The target is a histidine phosphatase family protein from a Gammaproteobacteria bacterium.

Target sequence: MQIILWRHAEADDNYHRDLSRKLTPKGHKQAQTTARWLRKYLPDDYVLVSSEASRAKQTAQYLAKPLIDARFNPGSRATHVESALKSLLDKHARPIVLVAHQPFLGQVASLFVRSDSMSQPVKKSGVYWLKSRGDSWYYKAILPPNLMKS

Starting minibinder sequence: GIQKVGADPSIDEMLKIAKEKQKKVKKNPKKYNPKDRTIEFTFNSSGDMEEFSDRAQKEVIAFIAEAEVVDDKYILRITIKKNKAELAKAIASQ

Predicted complex (target, then binder):
């Protein structure tokens, strides 16, 4: 089992509703960089999921058309997100790529890995790549987009 | 009870409040129950909540955070831990 937690790329500060905020020009480049890198290493049979936020959908669309799931919206509780991800893993039995938001992405990663230390925050468009081994989970990678450039 | 901080303070001011709470908890850890260690911050945008959280993880040594959305406002409730060892135990027990 694998879970890839992808923080949405840089978004603008526009005074629209928070869910309508769109990627900046820099955010678009960040998302493209991460998506290109993910294509090299993702297994073929992943399920891509995004929150309802425009910035998450725009980020995800650089990789593929995402399933939209409001359980991953900004401000969600990390334990609820963990449960939702476990449900998706059970339903699809395939690697899950989730494009969503801090602070819960880092918290969720820590809930899966259950290490003695808190996971490092990732920068916008960065990823936590989790892989299972038996009943346990570990970090395969934690990367910002600037380390994904070729 | 739980200290509540509205959306008017700047992120810098909110971080100062969190750091001062942590300082008090470290000095007298047995004096503070979970509610006395908890601060509830309100944000008008998830961007401000994310900025606070990103900076707090670097500047406030240890805390558990819970987020909630109420009436289009983002609430982040942090519970201060005295050190990283106490935080690690709390995460493991969730």
């Amino acid at each position: 089992m694998q879970i890839i937690l992808w923080r949405h790329a840089e978004a603008d500060d526009n005074y629209h509703r928070d869910l309508s905020r769109k990627l900046t020009p820099k955010g678009h480049k960040q998302a493209q960089t991460t998506a290109r890198w993910l294509r090299k290493y993702l297994p073929d049979d992943y399920v891509l999921v995004s929150s309802e936020a425009s910035r998450a959908k725009q980020t995800a669309q650089y990789l593929a058309k995402p399933l939209i799931d409001a359980r991953f919206n900004p401000g969600s509780r990390a334990t609820h997100v963990e449960s939702a991800l476990k449900s998706l893993l059970d339903k699809h039995a395939r690697p899950i790529v989730l494009v969503a938001h801090q602070p819960f992405l880092g918290q969720v990663a820590s809930l899966f890995v259950r290490s003695d230390s808190m996971s490092q925050p990732v920068k916008k468009s960065g990823v936590y790549w989790l892989k299972s081994r038996g009943d346990s989970w570990y970090y395969k990678a934690i990367l910002p987009p600037n380390l994904m450039k070729s | 009870g739980i200290q509540k901080v509205g959306a008017d303070p700047s992120i810098d001011e909110m971080l100062k409040i969190a750091k001062e709470k942590q300082k008090k908890v470290k000095k007298n850890p047995k004096k503070y129950n979970p509610k006395d260690r908890t601060i509830e911050f309100t944000f008008n945008s998830s961007g401000d909540m994310e900025e606070f959280s990103d900076r707090a993880q670097k500047e406030v040594i240890a805390f558990i955070a819970e987020a909630e959305v109420v009436d289009d406002k983002y609430i982040l409730r942090i519970t201060i831990k005295k050190n990283k060892a106490e935080l690690a135990k709390a995460i493991a027990s969730q």

All structures and effects on binding below are computed predictions, plausible estimates rather than measurements.

## Candidate 1: E50D

The E50D variant looks, in the prediction, like a far worse binder than the starting design, which remains the incumbent. Glu50, in the binder's second helix, forms a salt bridge with target Arg7. With aspartate there, the model finds no reliable placement for the binder. The charge is unchanged, so side-chain length probably matters to how this helix sits.

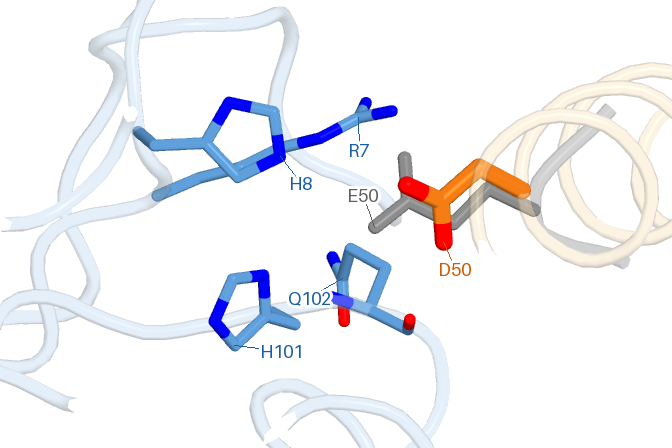
E50D near target Arg7, His8, His101 and Gln102, with the old side chain gray, the new one orange and target residues blue. The close-ups each come from a single predicted structure, whose polar contacts are dashed; the discussion ignores those that don't recur across predictions.

## Candidate 2: D36E

Benchmarked against the incumbent, D36E ranks lower for predicted binding. Neither aspartate nor glutamate at this binder loop position makes lasting contact with the target. The binder nevertheless shifts, and its Glu68 loses a salt bridge with target Arg77. That loss may account for the decline, but the contacts do not show how the mutation causes it.

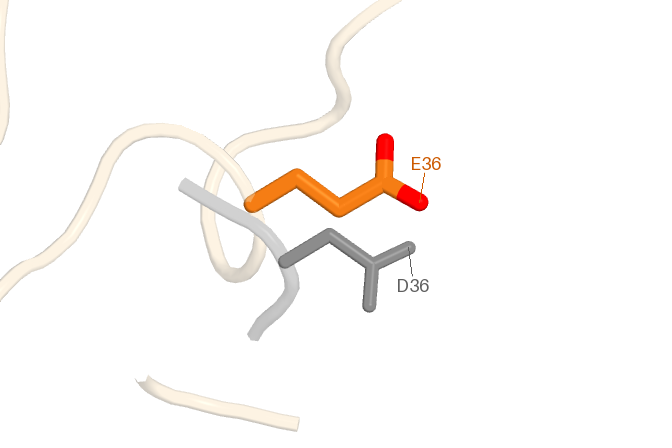
D36E, with no target residue near enough to draw.

## Candidate 3: D54S and Q57G

With D54S and Q57G included, the binder is expected to fall far short of the incumbent. In the second helix, Asp54 forms a salt bridge with target Arg7, while Gln57 grazes target Ser119 and Pro121. The double mutant has no dependable bound arrangement. Serine removes the charge and glycine tends to weaken helices, so either mutation could be responsible.

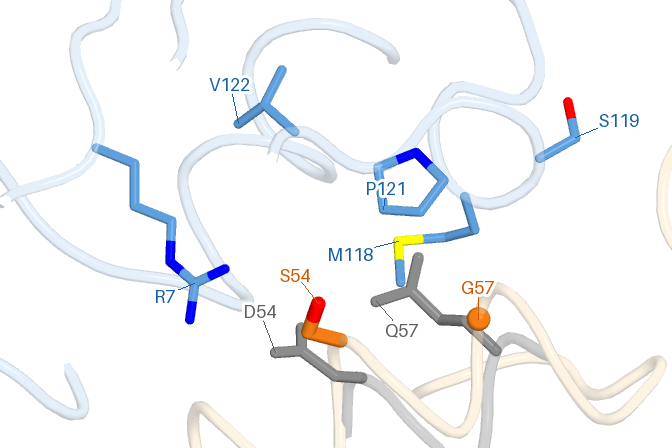
D54S and Q57G near target Arg7, Met118, Ser119 and Pro121.

## Candidate 4: E68L

The predicted effect of E68L is a sharp reduction in binding. Glu68, on the binder's third strand, makes a backbone-to-backbone hydrogen bond with target Gly75 and a salt bridge with target Arg77. The leucine variant cannot be placed with confidence. Leucine could still offer the backbone bond, which points to the missing negative charge as the likelier problem.

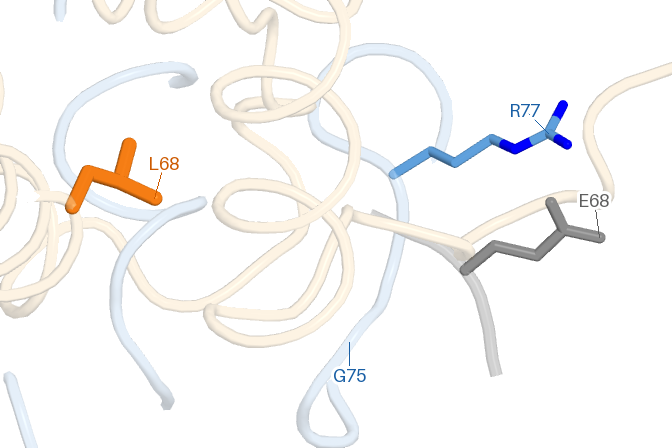
E68L laid onto the earlier design's pose, beside target Gly75 and Arg77.

## Candidate 5: S46T

Within the binder, S46T greatly decreases the predicted affinity. Ser46, in the second helix, hydrogen-bonds to target Asp18 and Arg55, and its backbone also bonds to Asp18. Threonine keeps the hydroxyl, yet no trustworthy complex emerges. Its extra methyl group may be too much for a snug polar site.

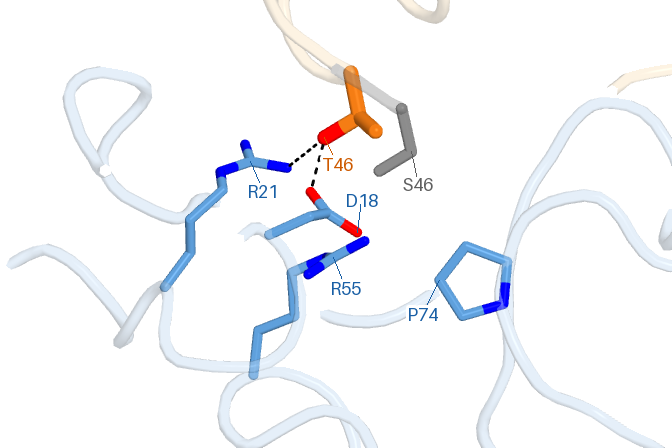
S46T among target Asp18, Arg21, Arg55 and Pro74.

## Candidate 6: A65T

Put simply, A65T is predicted to leave the binder sticking about as tightly as before. Ala65, on the third strand, only brushes target Gln107, and threonine makes no persistent contact. Elsewhere, binder Ser45 settles against target Tyr15 and the backbone of binder Ile64 bonds to Gln107, while binder Ala67 loses contact with target Gly75. These changes appear to cancel, and the incumbent stays.

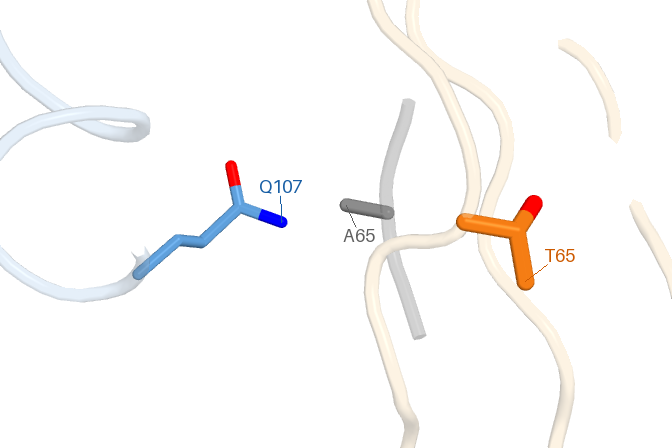
A65T beside target Gln107.

## Candidate 7: K58E and A67S

The variant with K58E and A67S looks, in the model, like a far better binder and becomes the incumbent. On the third strand, Ala67 rests against target Gly75. Serine keeps that contact and adds a hydrogen bond to the backbone of target Ser76, while neighboring binder Glu68 now lies against target Arg77.

In the second helix, Lys58 has no regular partner, whereas glutamate lightly touches target Lys123, an opposite charge. Both mutations make chemical sense, but neither is tested alone, so the credit cannot be divided.

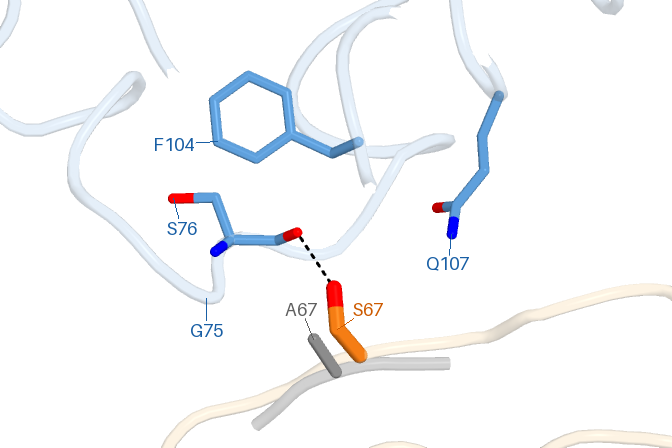
A67S near target Gly75, Ser76, Phe104 and Gln107.

## Candidate 8: V69F and I91L

Set against the incumbent, the V69F and I91L variant ranks about equally for predicted binding and is not kept. On the third strand, Val69 leans on target Gly75, whereas phenylalanine engages it through a backbone-to-backbone hydrogen bond. In the third helix, Ile91 contacts target Ser110 and Arg114, while leucine meets Ser119 instead. Both positions may tolerate other hydrophobic residues, although opposing effects could be hidden.

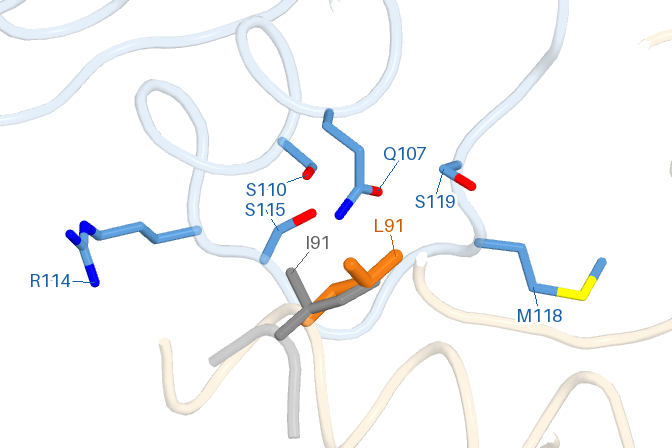
I91L near target Ser110, Arg114, Met118 and Ser119.

## Candidate 9: S46L and E68N

Carrying S46L and E68N, the binder is expected to underperform the incumbent badly. Ser46 bonds to target Asp18 and Arg55 and nestles against Pro74, while Glu68 holds target Gly75 and Arg77. The model cannot settle on a position for the double mutant. Leucine adds bulk and removes a hydroxyl, and asparagine lacks the charge for a salt bridge. Candidates 4 and 5 suggest that either could be costly.

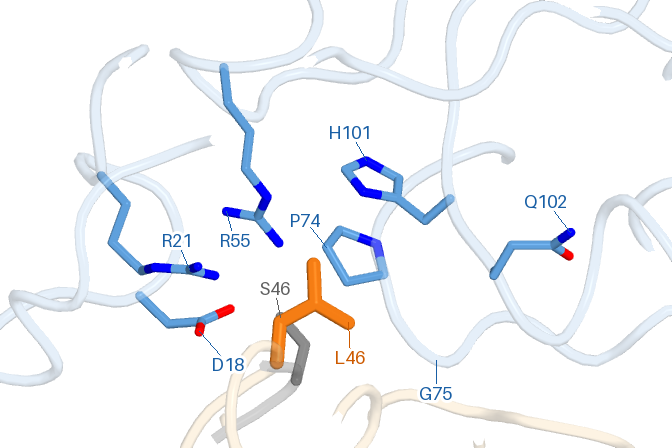
S46L laid onto the earlier design's pose, near target Asp18, Arg21, Arg55 and Pro74.

## Candidate 10: S67N and I80L

For S67N with I80L, the prediction is reduced binding. Asparagine preserves the contacts of Ser67 with target Gly75 and Ser76 and also reaches Pro103. Position 80, on the fourth strand, makes no sustained target contact in either form.

The binder shifts, bringing its Ile64 against target Pro103 and Gln107. However, binder Glu68 loses its salt bridge with target Arg77, and binder Ala88 and Gln94 part from target Asp116 and Leu111, respectively. The losses seem to outweigh the gains, whichever mutation drives the movement.

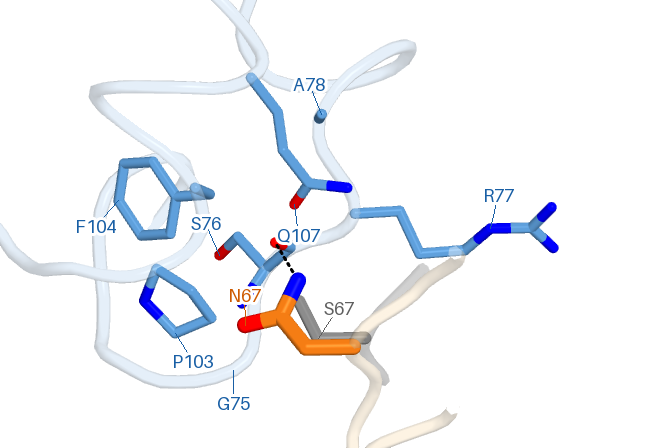
S67N near target Gly75, Ser76, Arg77 and Pro103.

## Candidate 11: D54T

In this binder, D54T sharply lowers the computed affinity. The salt bridge from Asp54 to target Arg7 disappears, and threonine finds no stable partner. With position 54 now changed alone, its negative charge appears important, in agreement with candidate 3.

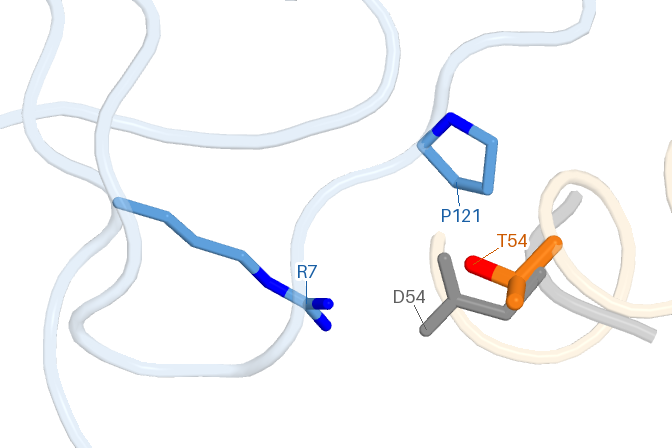
D54T near target Arg7 and Pro121.

## Candidate 12: S93A

In short, S93A is expected to leave the binder holding on much as before, and the incumbent stands. Neither serine nor alanine at this third-helix position engages the target consistently, so removing the hydroxyl apparently costs little.

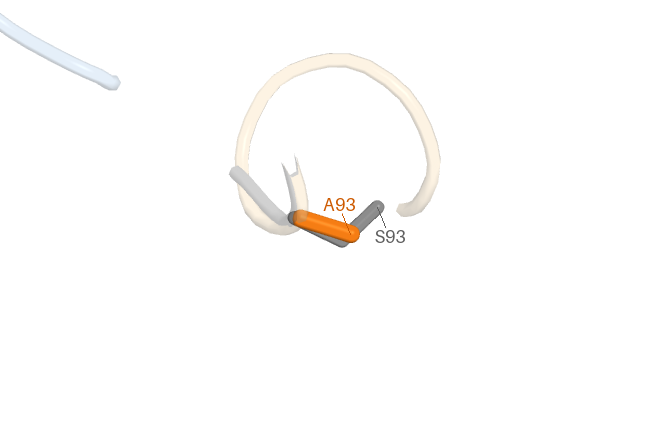
S93A, with no target residue close enough to show.

## Candidate 13: E51D

The E51D variant looks like a better binder in the prediction and becomes the incumbent. Glu51, in the second helix, has no lasting target contact. Aspartate hydrogen-bonds to target Tyr15, and binder Asp48 also comes to rest against that tyrosine. The shorter side chain probably holds its carboxylate at a more suitable distance. The same substitution fares very differently at position 50, showing how local such preferences are.

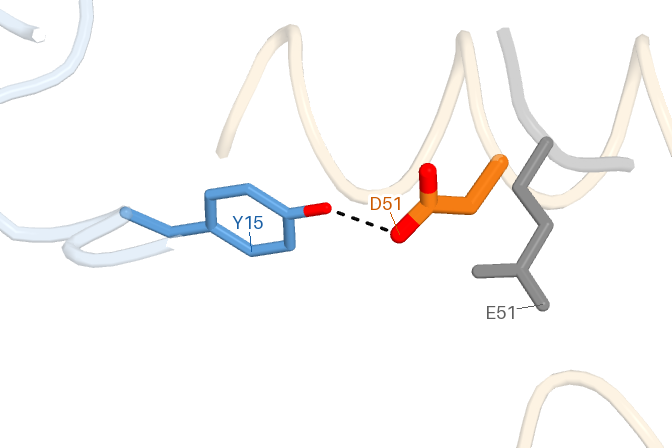
E51D beside target Tyr15.

## Candidate 14: E66R

Compared with the incumbent, E66R ranks far lower for predicted binding. Glu66, on the third strand, skims target Gln107, while arginine keeps no regular contact. Binder Ala65 loses a backbone hydrogen bond to Gln107 and gains contact with target Pro103, and binder Ser67 adds a bond to the backbone of target Gly75. This exchange hardly explains so large a drop. A positive charge may be unwelcome on a strand that runs past target Arg77.

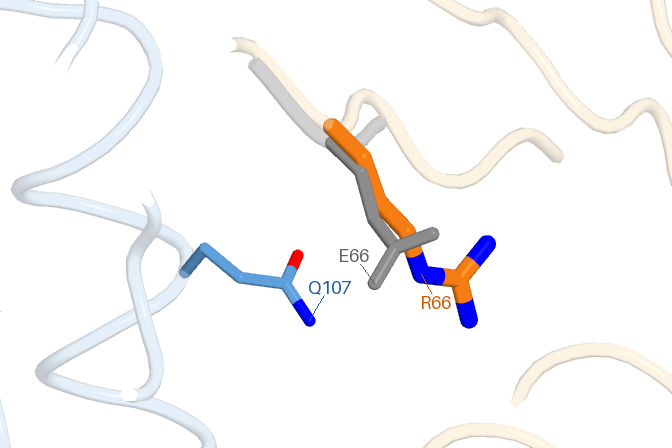
E66R beside target Gln107.

## Candidate 15: L87R

With L87R included, the binder is predicted to track the incumbent closely, and the mutation is not kept. Leu87, in the third helix, has only a glancing contact with target Met118, and arginine has no steady partner. As the binder shifts, its Gln57 gains a hydrogen bond to the backbone of target Ser119 and its Gln94 leaves target Leu111. The leucine seems to contribute little.

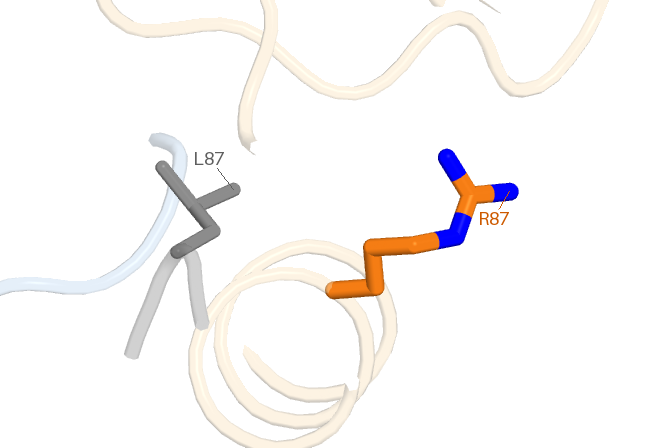
L87R with the old binder laid onto the new pose, and no target residue near enough to draw.

## Candidate 16: E50Y

The prediction for E50Y is a severe loss of binding. In the current incumbent, Glu50 makes only light contact with target His8, Arg21 and Gln102. With tyrosine, no credible bound position is found. A bulky, uncharged ring probably suits this polar, arginine-bearing site poorly.

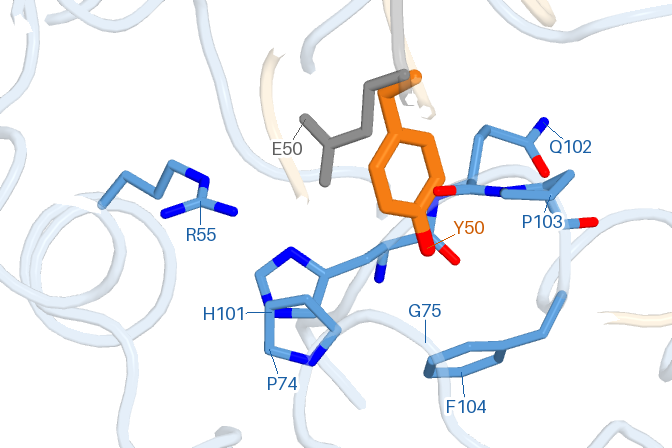
E50Y laid onto the earlier design's pose, near target Arg55, His101, Gln102 and Pro103.

## Candidate 17: E50D

Within the improved binder, E50D again greatly decreases the predicted affinity. This time a complex is modelled, and in place of the light contacts of Glu50, aspartate forms a salt bridge with target Arg7. However, binder Asp51 loses its hydrogen bond to target Tyr15, and binder Ser53 leaves target Pro103. The shorter side chain may reach Arg7 only at the expense of its neighbors on the helix.

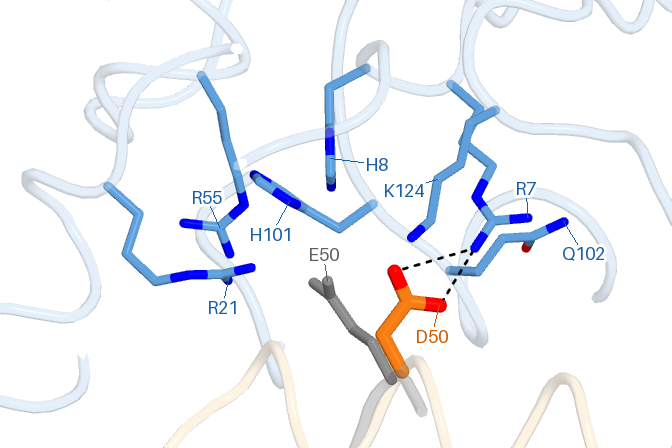
E50D near target Arg7, His8, Arg21 and Gln102.

## Candidate 18: E66D

Put simply, E66D is predicted to make the binder stick more tightly, and it is adopted. Where Glu66 merely grazes target Gln107, aspartate forms a salt bridge with target Arg77. Binder Ser67 also gains a hydrogen bond to the backbone of target Gly75. That bond appears with E66R too, so the salt bridge is the likelier source of the improvement.

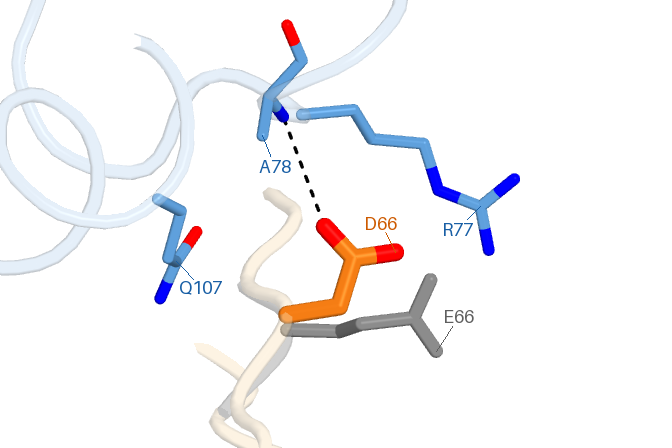
E66D near target Arg77, Ala78 and Gln107.

## What the target favors

The best design overall is candidate 18, which carries E51D, K58E, E66D and A67S. Its interface is modelled with confidence, and its predicted binding is far better than that of the starting design.

Final sequence: GIQKVGADPSIDEMLKIAKEKQKKVKKNPKKYNPKDRTIEFTFNSSGDMEDFSDRAQEEVIAFIADSEVVDDKYILRITIKKNKAELAKAIASQ

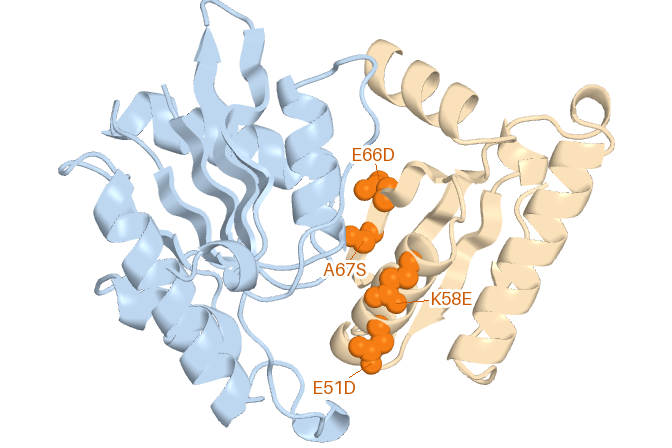
The final complex, with the target pale blue, the binder pale orange and side chains that differ from the start as orange spheres.

On the binder's second helix, the predictions favor a small hydroxyl and precisely sized acids. Ser46 fits against target Asp18 and Arg55. Glu50 and Asp54 both pair with target Arg7 in the final model, and Asp51 bonds to target Tyr15. Glu58 accompanies a large gain, but its own contribution is unresolved.

On the third strand, they favor Asp66 and Glu68 paired with target Arg77, and between them a serine that bonds to the backbone of target Gly75 and Ser76. Binder Tyr74, never varied, also contacts target Asp18, Pro74 and Gly75. The third helix adds contacts with target Asp116 and Met118 and appears more tolerant of the substitutions tried.

The predictions argue against enlarging binder Ser46, shortening Glu50 or making it aromatic, neutralizing Asp54 or Glu68, and placing arginine at position 66. Above all, they favor negative charges facing the target's arginines, with side-chain length matched to each site: glutamate at 50, but aspartate at 51 and 66.